# Side-chain swaps in a minibinder against a SnoaL-like protein

The target, a SnoaL-like domain-containing protein from Oceanospirillales: MQSEQILERFKQLYNTLDRDSLTFELLNAVYGDDIQFEDCFHNIKGIESLFEYFDNLYENVNYIHFDFENHWVDEDSGMLTWTMSYQHPKLNGGHLISVKGASQLDFKHGKVVRHRDYFDGGALLYEHIPLLKRIIFFLKNRLA

The starting binder, 64 residues long: SLRARYSSLLAQLYKLAQKKLFKKLFEEGVDIDDFDFADWLESDPERREIVDEMLSTARKIKAQ

The two are predicted to dock like this:
């Protein structure tokens, strides 16, 4: 019961967040001070570092939205699936990009203390930036 | 094999580049057209070492 309520507050946070609504207090109401946040690009420890990351993210993305789908909880953890849709002015011509993913959460004292996102980082970036081609081009220019 | 070594080095460099590009685009707000990728690769000893080994390996593959 408590874990289900924590998960609902977690979803509500992400349904509320944007460039204008983000505050340290809003984030800390859901995430504990010693939060460990992890995904394919990041390993962030502590609520202050997490706030800084979110602050920069929401400042630089024109639109981000989560459609939450299924979830599972036990006494002190949760798992949920989602589709994230976002717009970045320099990706996909500024058009919407959708990425499916999942979040693994651990709860302590009514807050999230561990958050690990699972999604394809390549689908987020490399399909919209020809990074592999850039690396190969650089190497070819250095070969005789 | 030489091709396996080349692929491993490419994967390492690709991972580093993905992380850097995410940081530039989503955290720093830098236009990717303003990012000097070649300079970035050459500005750090670790990245230079990976690049140098990739080039050496590639030359050996071509020599076969």
């Amino acid at each position: 019961m408590q874990s289900e309520q924590i998960l609902e507050r977690f979803k509500q946070l992400y349904n509320t967040l944007d460039r204008d609504s983000l505050t340290f207090e809003l984030l800390n109401a859901v995430y504990g001070d010693d939060i460990q946040f992890e995904d394919c690009f990041h390993n962030i420890k502590g609520i202050e570092s997490l706030f800084e990351y979110f602050d920069n993210l929401y400042e630089n993305v024109n639109y981000i939205h989560f459609d939450f789908e299924n979830h599972w909880v036990d006494e002190d953890s949760g798992m949920l699936t989602w589709t994230m849709s976002y717009q970045h002015p320099k990706l996909n011509g500024g058009h919407l990009i959708s990425v499916k993913g999942a979040s693994q959460l651990d709860f302590k004292h009514g807050k999230v203390v561990r958050h690990r996102d699972y999604f394809d980082g390549g689908a987020l970036l490399y399909e919209h930036i020809p990074l592999l081609k850039r690396i190969i081009f650089f190497l070819k220019n250095r070969l005789a | 094999s030489l091709r396996a070594r080349y692929s491993s080095l490419l994967a390492q460099l690709y991972k580093l580049a993905q992380k850097k590009l995410f940081k530039k685009l989503f955290e720093e707000g830098v236009d990717i057209d303003d990012f000097d990728f070649a300079d970035w690769l050459e500005s750090d000893p670790e990245r230079r070492e990976i690049v140098d080994e990739m080039l050496s390996t590639a030359r050996k593959i071509k020599a076969q």

The site is largely hydrophobic. Binder helix 1 runs past target L131 and L132 to a patch that includes target F41, H42, Y53, Y86 and H88. Binder helices 2 and 3 cover a helical stretch bearing target I135, F138, L139 and L143.

All structures and binding changes here are computed by a predictive model, not measured. Each mutant is built on and compared with the template, the best design so far. Swaps always name binder residues.

## E27K/F37H

Binder E27 hydrogen-bonds to target H42, touches Y53 and makes a backbone hydrogen bond to N60. Binder F37 rests against target L131, R134 and I135. If E27K/F37H were made, would binding suffer?

Prediction: Yes, severely. The mutant cannot be placed reliably on the target. Reversing a charge and putting a polar ring against hydrophobic residues could each contribute.

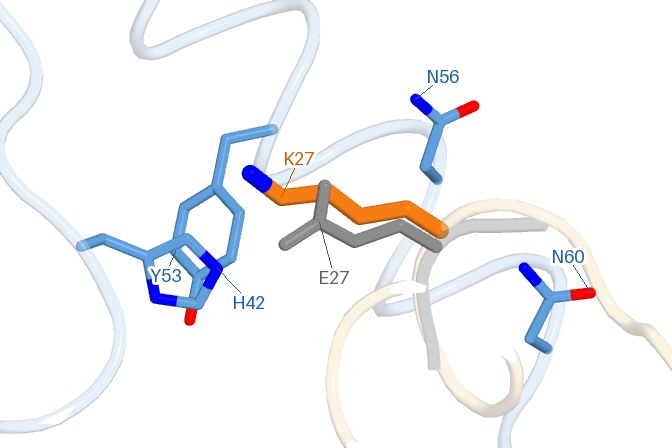
E27K beside target H42, Y53 and N60, with the old side chain gray, the new one orange and target residues blue. Throughout, dashed lines are the polar contacts of just the one model drawn; the discussion ignores those that don't recur across predictions.

## Y14I/K19F/F22K

Binder Y14 contacts target Y126, L131, L132 and I135. Binder K19 grazes target F41, while binder F22 sits against target F41, H42, Y53 and L124. Can Y14I/K19F/F22K be regarded as beneficial?

Prediction: No, it is strongly detrimental. No dependable binding arrangement emerges. A charged lysine facing the aromatic patch is a plausible cause, though the three swaps cannot be separated.

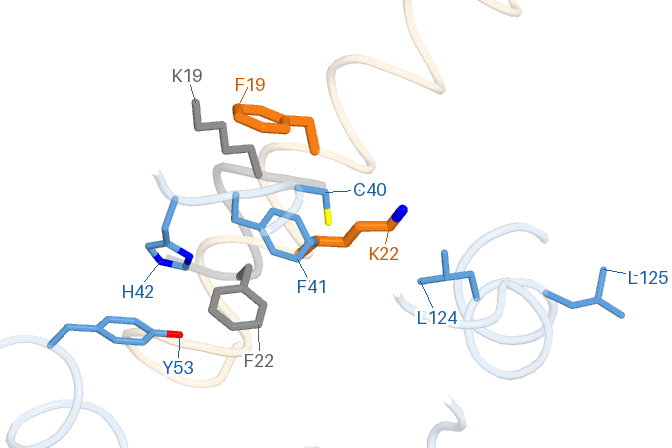
F22K and K19F near target F41, H42, Y53 and L124.

## Y14H/F37L

Binder Y14 and F37 both touch target L131 and I135, and the tyrosine also reaches Y126 and L132. Hypothetically, would Y14H/F37L make binding worse or better?

Prediction: Better, and this mutant becomes the template. Binder H14 keeps target L131, L132 and I135, while binder L37 touches target R134 and I135. Elsewhere, binder L10 gains target I135 and I136, and binder F26 gains target L124. Smaller side chains may let their neighbors settle closer, but neither swap can be credited alone.

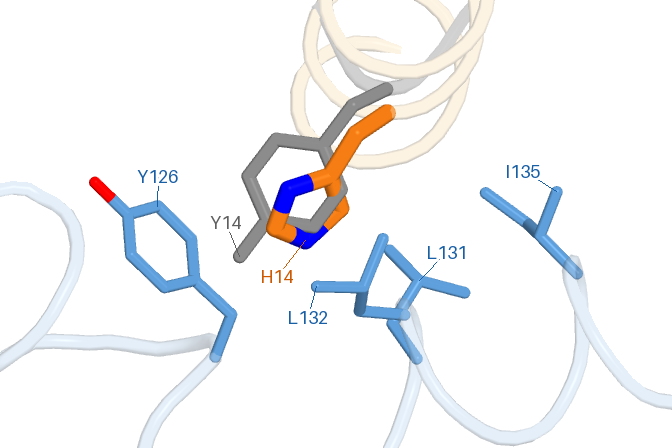
Y14H among target Y126, L131, L132 and I135.

## Q18A

Binder Q18, in helix 1, lies against target Y126. Would you expect Q18A to loosen the binder's hold?

Prediction: No, it tightens it, and Q18A joins the template. Alanine still touches target Y126 and no new contact appears, so the contacts do not explain the gain. Alanine favors helices and may spare the cost of confining a flexible polar side chain.

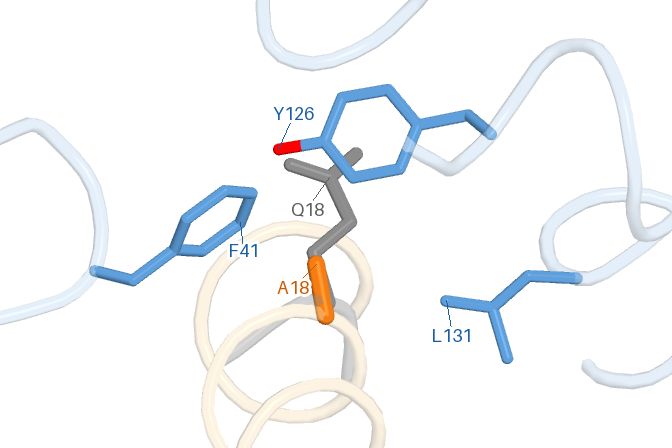
Q18A beside target F41, Y126 and L131.

## L25I/L37F/R47L

Binder L25 touches target L91 and makes a backbone hydrogen bond to H88. Binder L37 meets target R134 and I135, while binder R47, in helix 3, has no lasting target contact. L25I/L37F/R47L: keep or toss?

Prediction: Keep; binding improves, and all three swaps enter the template. Binder I25 retains the backbone bond and leans on target H88 and I129. The restored binder F37 contacts target I129, L131 and R134, and binder D33 gains a salt bridge to target K90. Closer packing around target I129 may help, although an indirect effect of R47L remains possible.

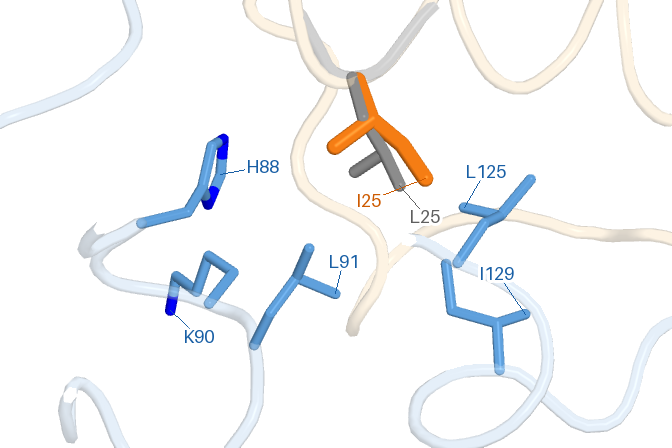
L25I near target H88, K90, L91 and I129.

## F22Q/F26Y/E27D

Binder F22 and E27 both engage target H42 and Y53. Binder F26 nestles among target V61, Y86, H88, L91 and L124. Which label fits F22Q/F26Y/E27D: beneficial, detrimental or neutral?

Prediction: Detrimental, by a wide margin. Binder Y26 moves over to target F41, H42, Y53 and F119, and binder Q22 lies against target F41, G121 and L125. Binder D27 keeps only the hydrogen bond to target H42. Added polarity probably pulls this end of helix 1 out of its hydrophobic seat.

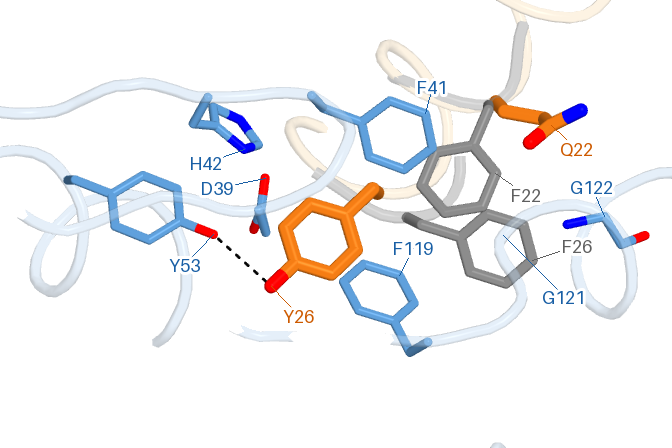
F26Y and F22Q near target F41, H42, Y53 and F119, with the old binder overlaid on the new pose.

## L10A/G29R/V51T

Binder L10 touches target L132, binder loop residue G29 brushes target N60, and binder V51 meets target F138. If L10A/G29R/V51T were made, would binding suffer?

Prediction: Yes, greatly. Binder A10 has no steady contact, binder T51 still meets target F138, and binder R29 hydrogen-bonds to target N60 and the backbone of E59. The new bonds apparently cannot offset poorer hydrophobic packing or the loss of a flexible glycine.

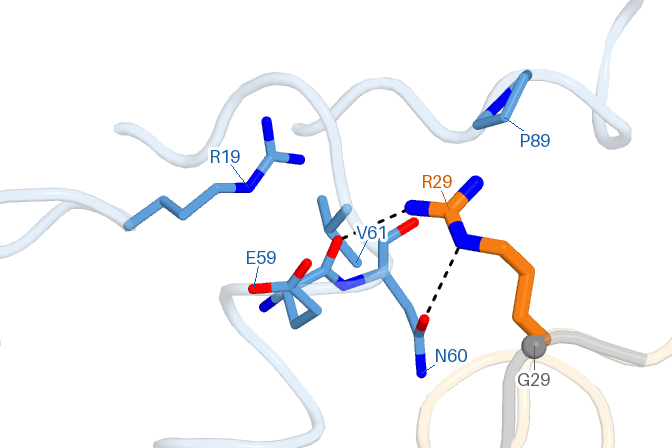
G29R beside target E59, N60 and V61.

## A18V/F26H/E42F

Binder A18 touches target Y126, and binder F26 fills the pocket around target V61 and Y86. In helix 2, binder E42 contacts target F138 and forms a salt bridge with R142. Can A18V/F26H/E42F be considered beneficial?

Prediction: No, it is highly detrimental. The mutant's position on the target is too uncertain to assign contacts. Histidine may be too polar for the pocket, and phenylalanine cannot maintain the salt bridge.

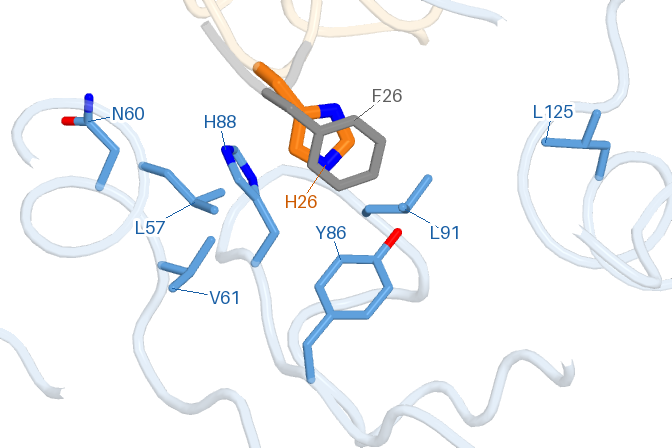
F26H among target V61, Y86, H88 and L91.

## A17I/A18S/L21N

Along helix 1, binder A17 meets target L131, binder A18 meets target Y126, and binder L21 spans target I129 and L131. Would A17I/A18S/L21N make binding worse or better?

Prediction: Much worse. Binder I17 adds target I135 and binder S18 keeps target Y126, but binder N21 loses target I129. Binder F37 also slips off target I129 and L131. Polar side chains likely suit this oily surface poorly, and the larger isoleucine may displace its neighbors.

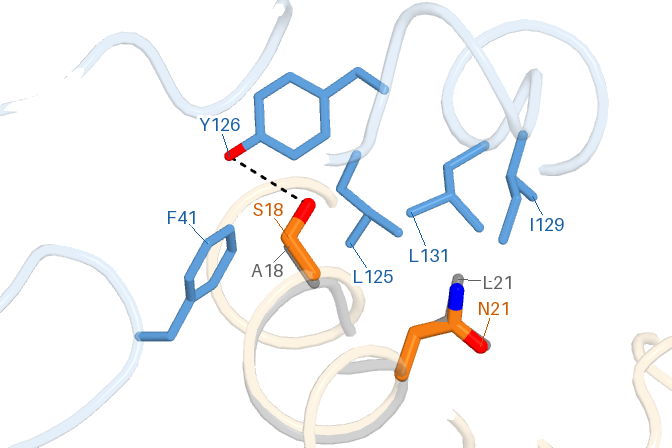
A18S and L21N near target Y126, I129 and L131.

## F26L

The ring of binder F26 contacts target V61, Y86, H88, L91 and L124. Would you expect F26L to loosen the binder's hold?

Prediction: Yes, it loosens sharply. Of those partners, leucine keeps only target H88, although it adds a backbone hydrogen bond to N60. This lone swap suggests that hydrophobicity is not enough: the pocket seems to need the reach and flat face of phenylalanine.

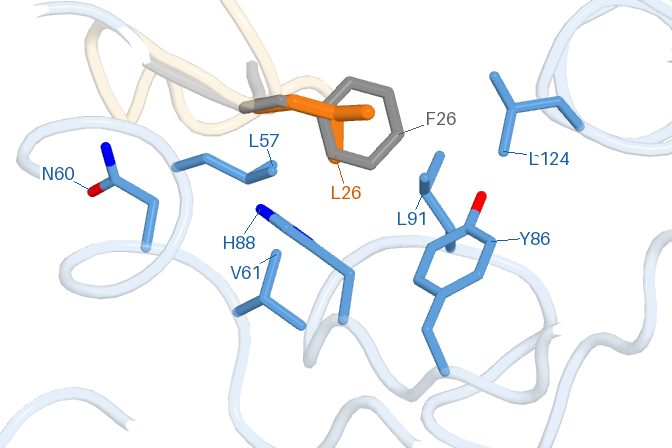
F26L among target V61, Y86, H88, L91 and L124.

## F22D/L55I/K62R

Binder F22 covers target F41, H42, Y53 and L124. In helix 3, binder L55 touches target L139, R142 and L143, and binder K62 hydrogen-bonds to the backbone of target L143. F22D/L55I/K62R: keep or toss?

Prediction: Toss; binding worsens greatly. Binder D22 touches target F41 and hydrogen-bonds to H42 but loses Y53 and L124. Binder I55 retains only target L143, while binder R62 preserves the backbone bond. Lost packing at both ends of the interface is the likely cost.

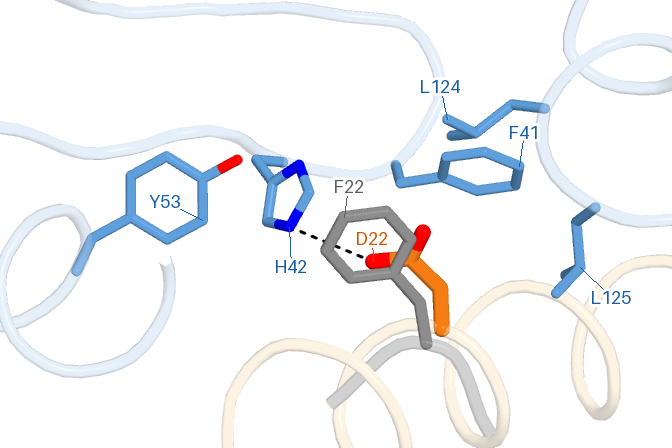
F22D beside target F41, H42, Y53 and L124.

## A38W

Binder A38, in helix 2, sits against target F138. Is A38W best labelled beneficial, detrimental or neutral?

Prediction: Detrimental. Tryptophan keeps target F138 and reaches F137 and N141, yet binder F37 loses target I129 and binder L41 loses target I135. The bulky ring may nudge helix 2 away from more useful contacts.

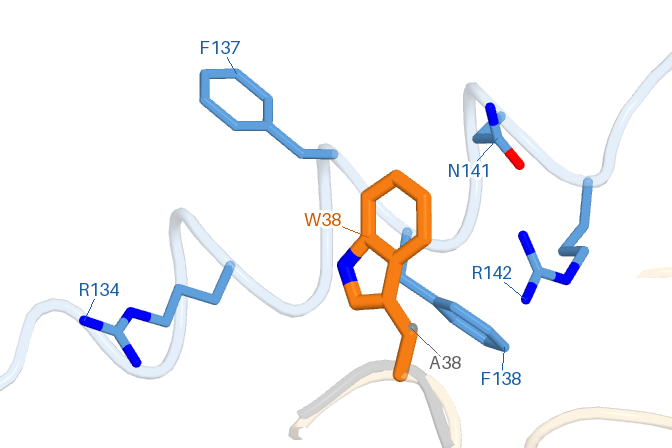
A38W near target F137, F138 and N141.

## L10V/H14W/E27Y

Binder L10 meets target L132, and binder H14 contacts target Y126, L131, L132 and I135. Binder E27 bonds to target H42 and N60 and touches Y53 and N56. If L10V/H14W/E27Y were made, would binding suffer?

Prediction: Yes, heavily. Binder W14 keeps the same partners, but binder V10 only skims target L132, and binder Y27 loses target H42 and N56. Binder I25 also loses its backbone bond to target H88. Helix 1 probably ends up less well anchored at both ends.

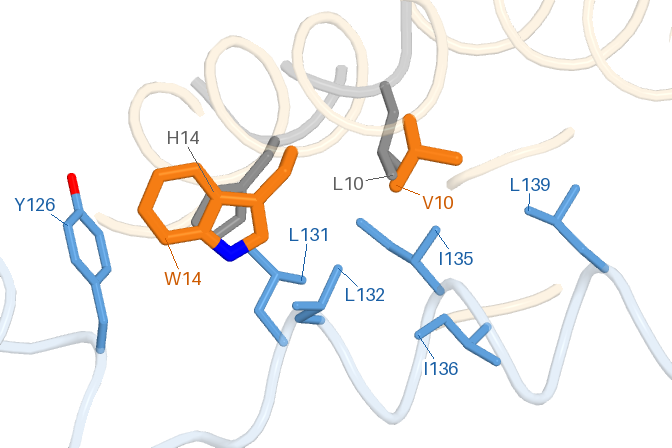
H14W and L10V near target Y126, L131, L132 and I135.

## F26L/K62V

Binder F26 occupies the pocket beside target Y86, and binder K62 bonds to the backbone of target L143. Can F26L/K62V be regarded as beneficial?

Prediction: No, it is very detrimental. Binder L26 touches target L57 and H88 and makes a backbone bond to N60, but misses the rest of the pocket. Binder V62 has no stable contact. F26L alone already carries a large predicted penalty, so the share due to K62V is unclear.

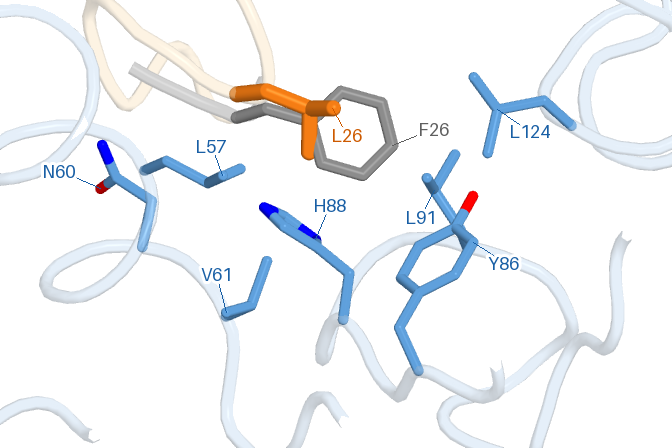
F26L beside target L57, N60, Y86 and H88.

## F26W/A38N

Binder F26 spans the pocket from target V61 to H88 and L91, while binder A38 touches target F138. Hypothetically, would F26W/A38N make binding worse or better?

Prediction: Far worse. Binder W26 hydrogen-bonds to target Y53 and reaches L57, but gives up H88 and L91. Binder N38 stays on target F138. Binder H14, A17 and I25 each lose a contact, suggesting that the larger ring shifts helix 1, though the polar asparagine may also hurt.

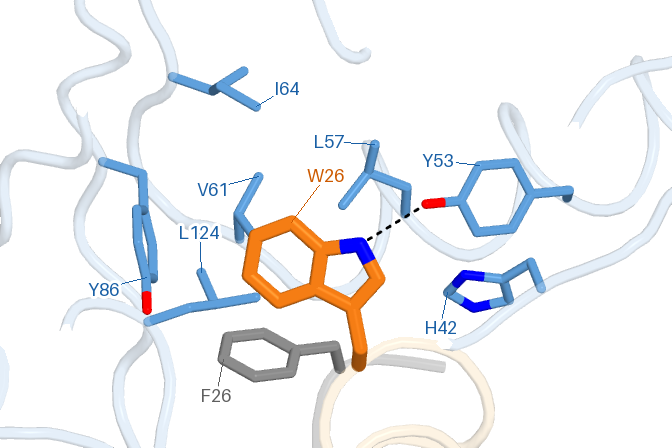
F26W among target Y53, L57, V61, Y86 and L124.

## L10F/L55W

Binder L10 rests on target L132, and binder L55 on target L139, R142 and L143. Would you expect L10F/L55W to loosen the binder's hold?

Prediction: Yes, drastically. Binder F10 spreads across target L132, I135, I136 and L139, while binder W55 keeps only target L143. The two large rings may crowd each other along the same target helix.

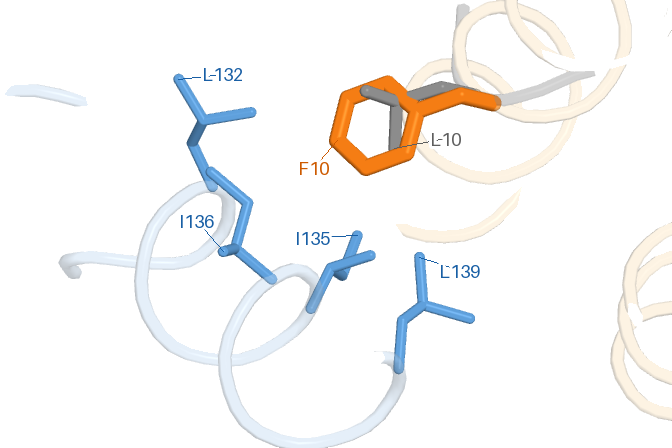
L10F beside target L132, I135, I136 and L139.

## What this target wants from a binder

The best design overall: SLRARYSSLLAQLHKLAAKKLFKKIFEEGVDIDDFDFADWLESDPELREIVDEMLSTARKIKAQ

It carries Y14H/Q18A/L25I/R47L, with position 37 back to phenylalanine, and is predicted to bind far better than the starting design, with a confidently modelled interface. Of these swaps, only Q18A is tested alone.

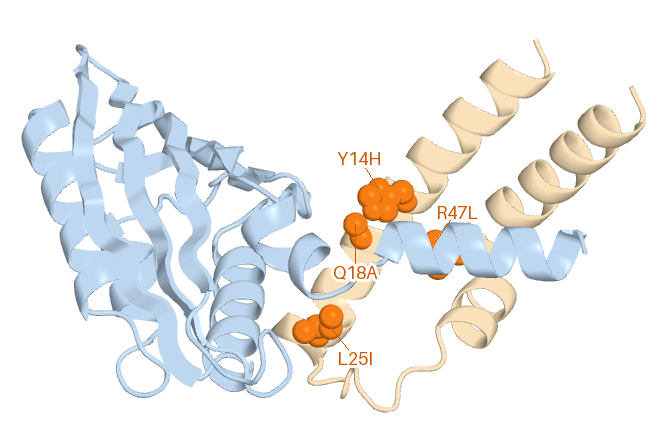
The final complex, with the target pale blue, the binder pale orange and side chains that differ from the start as orange spheres.

The predictions favor phenylalanine at binder position 26, among target V61, Y86, H88, L91 and L124. Leucine fares poorly there by itself, as do mutants containing histidine, tyrosine or tryptophan. Combined swaps also support keeping binder F22 on target F41 and Y53, and binder E27 bonded to target H42.

Along target Y126 to I135, the favored binder has a small alanine at 18, histidine at 14, and hydrophobic L10, L21, I25 and F37. Binder A38, L41, V51 and L55 cover the stretch from target F138 to L143. At the edges, binder D31 and D33 pair with target K90, and binder E42 with target R142.

The predictions argue against polar or charged replacements for the hydrophobic anchors, and against extra bulk, such as tryptophan at binder position 38, that gains contacts while its neighbors lose theirs.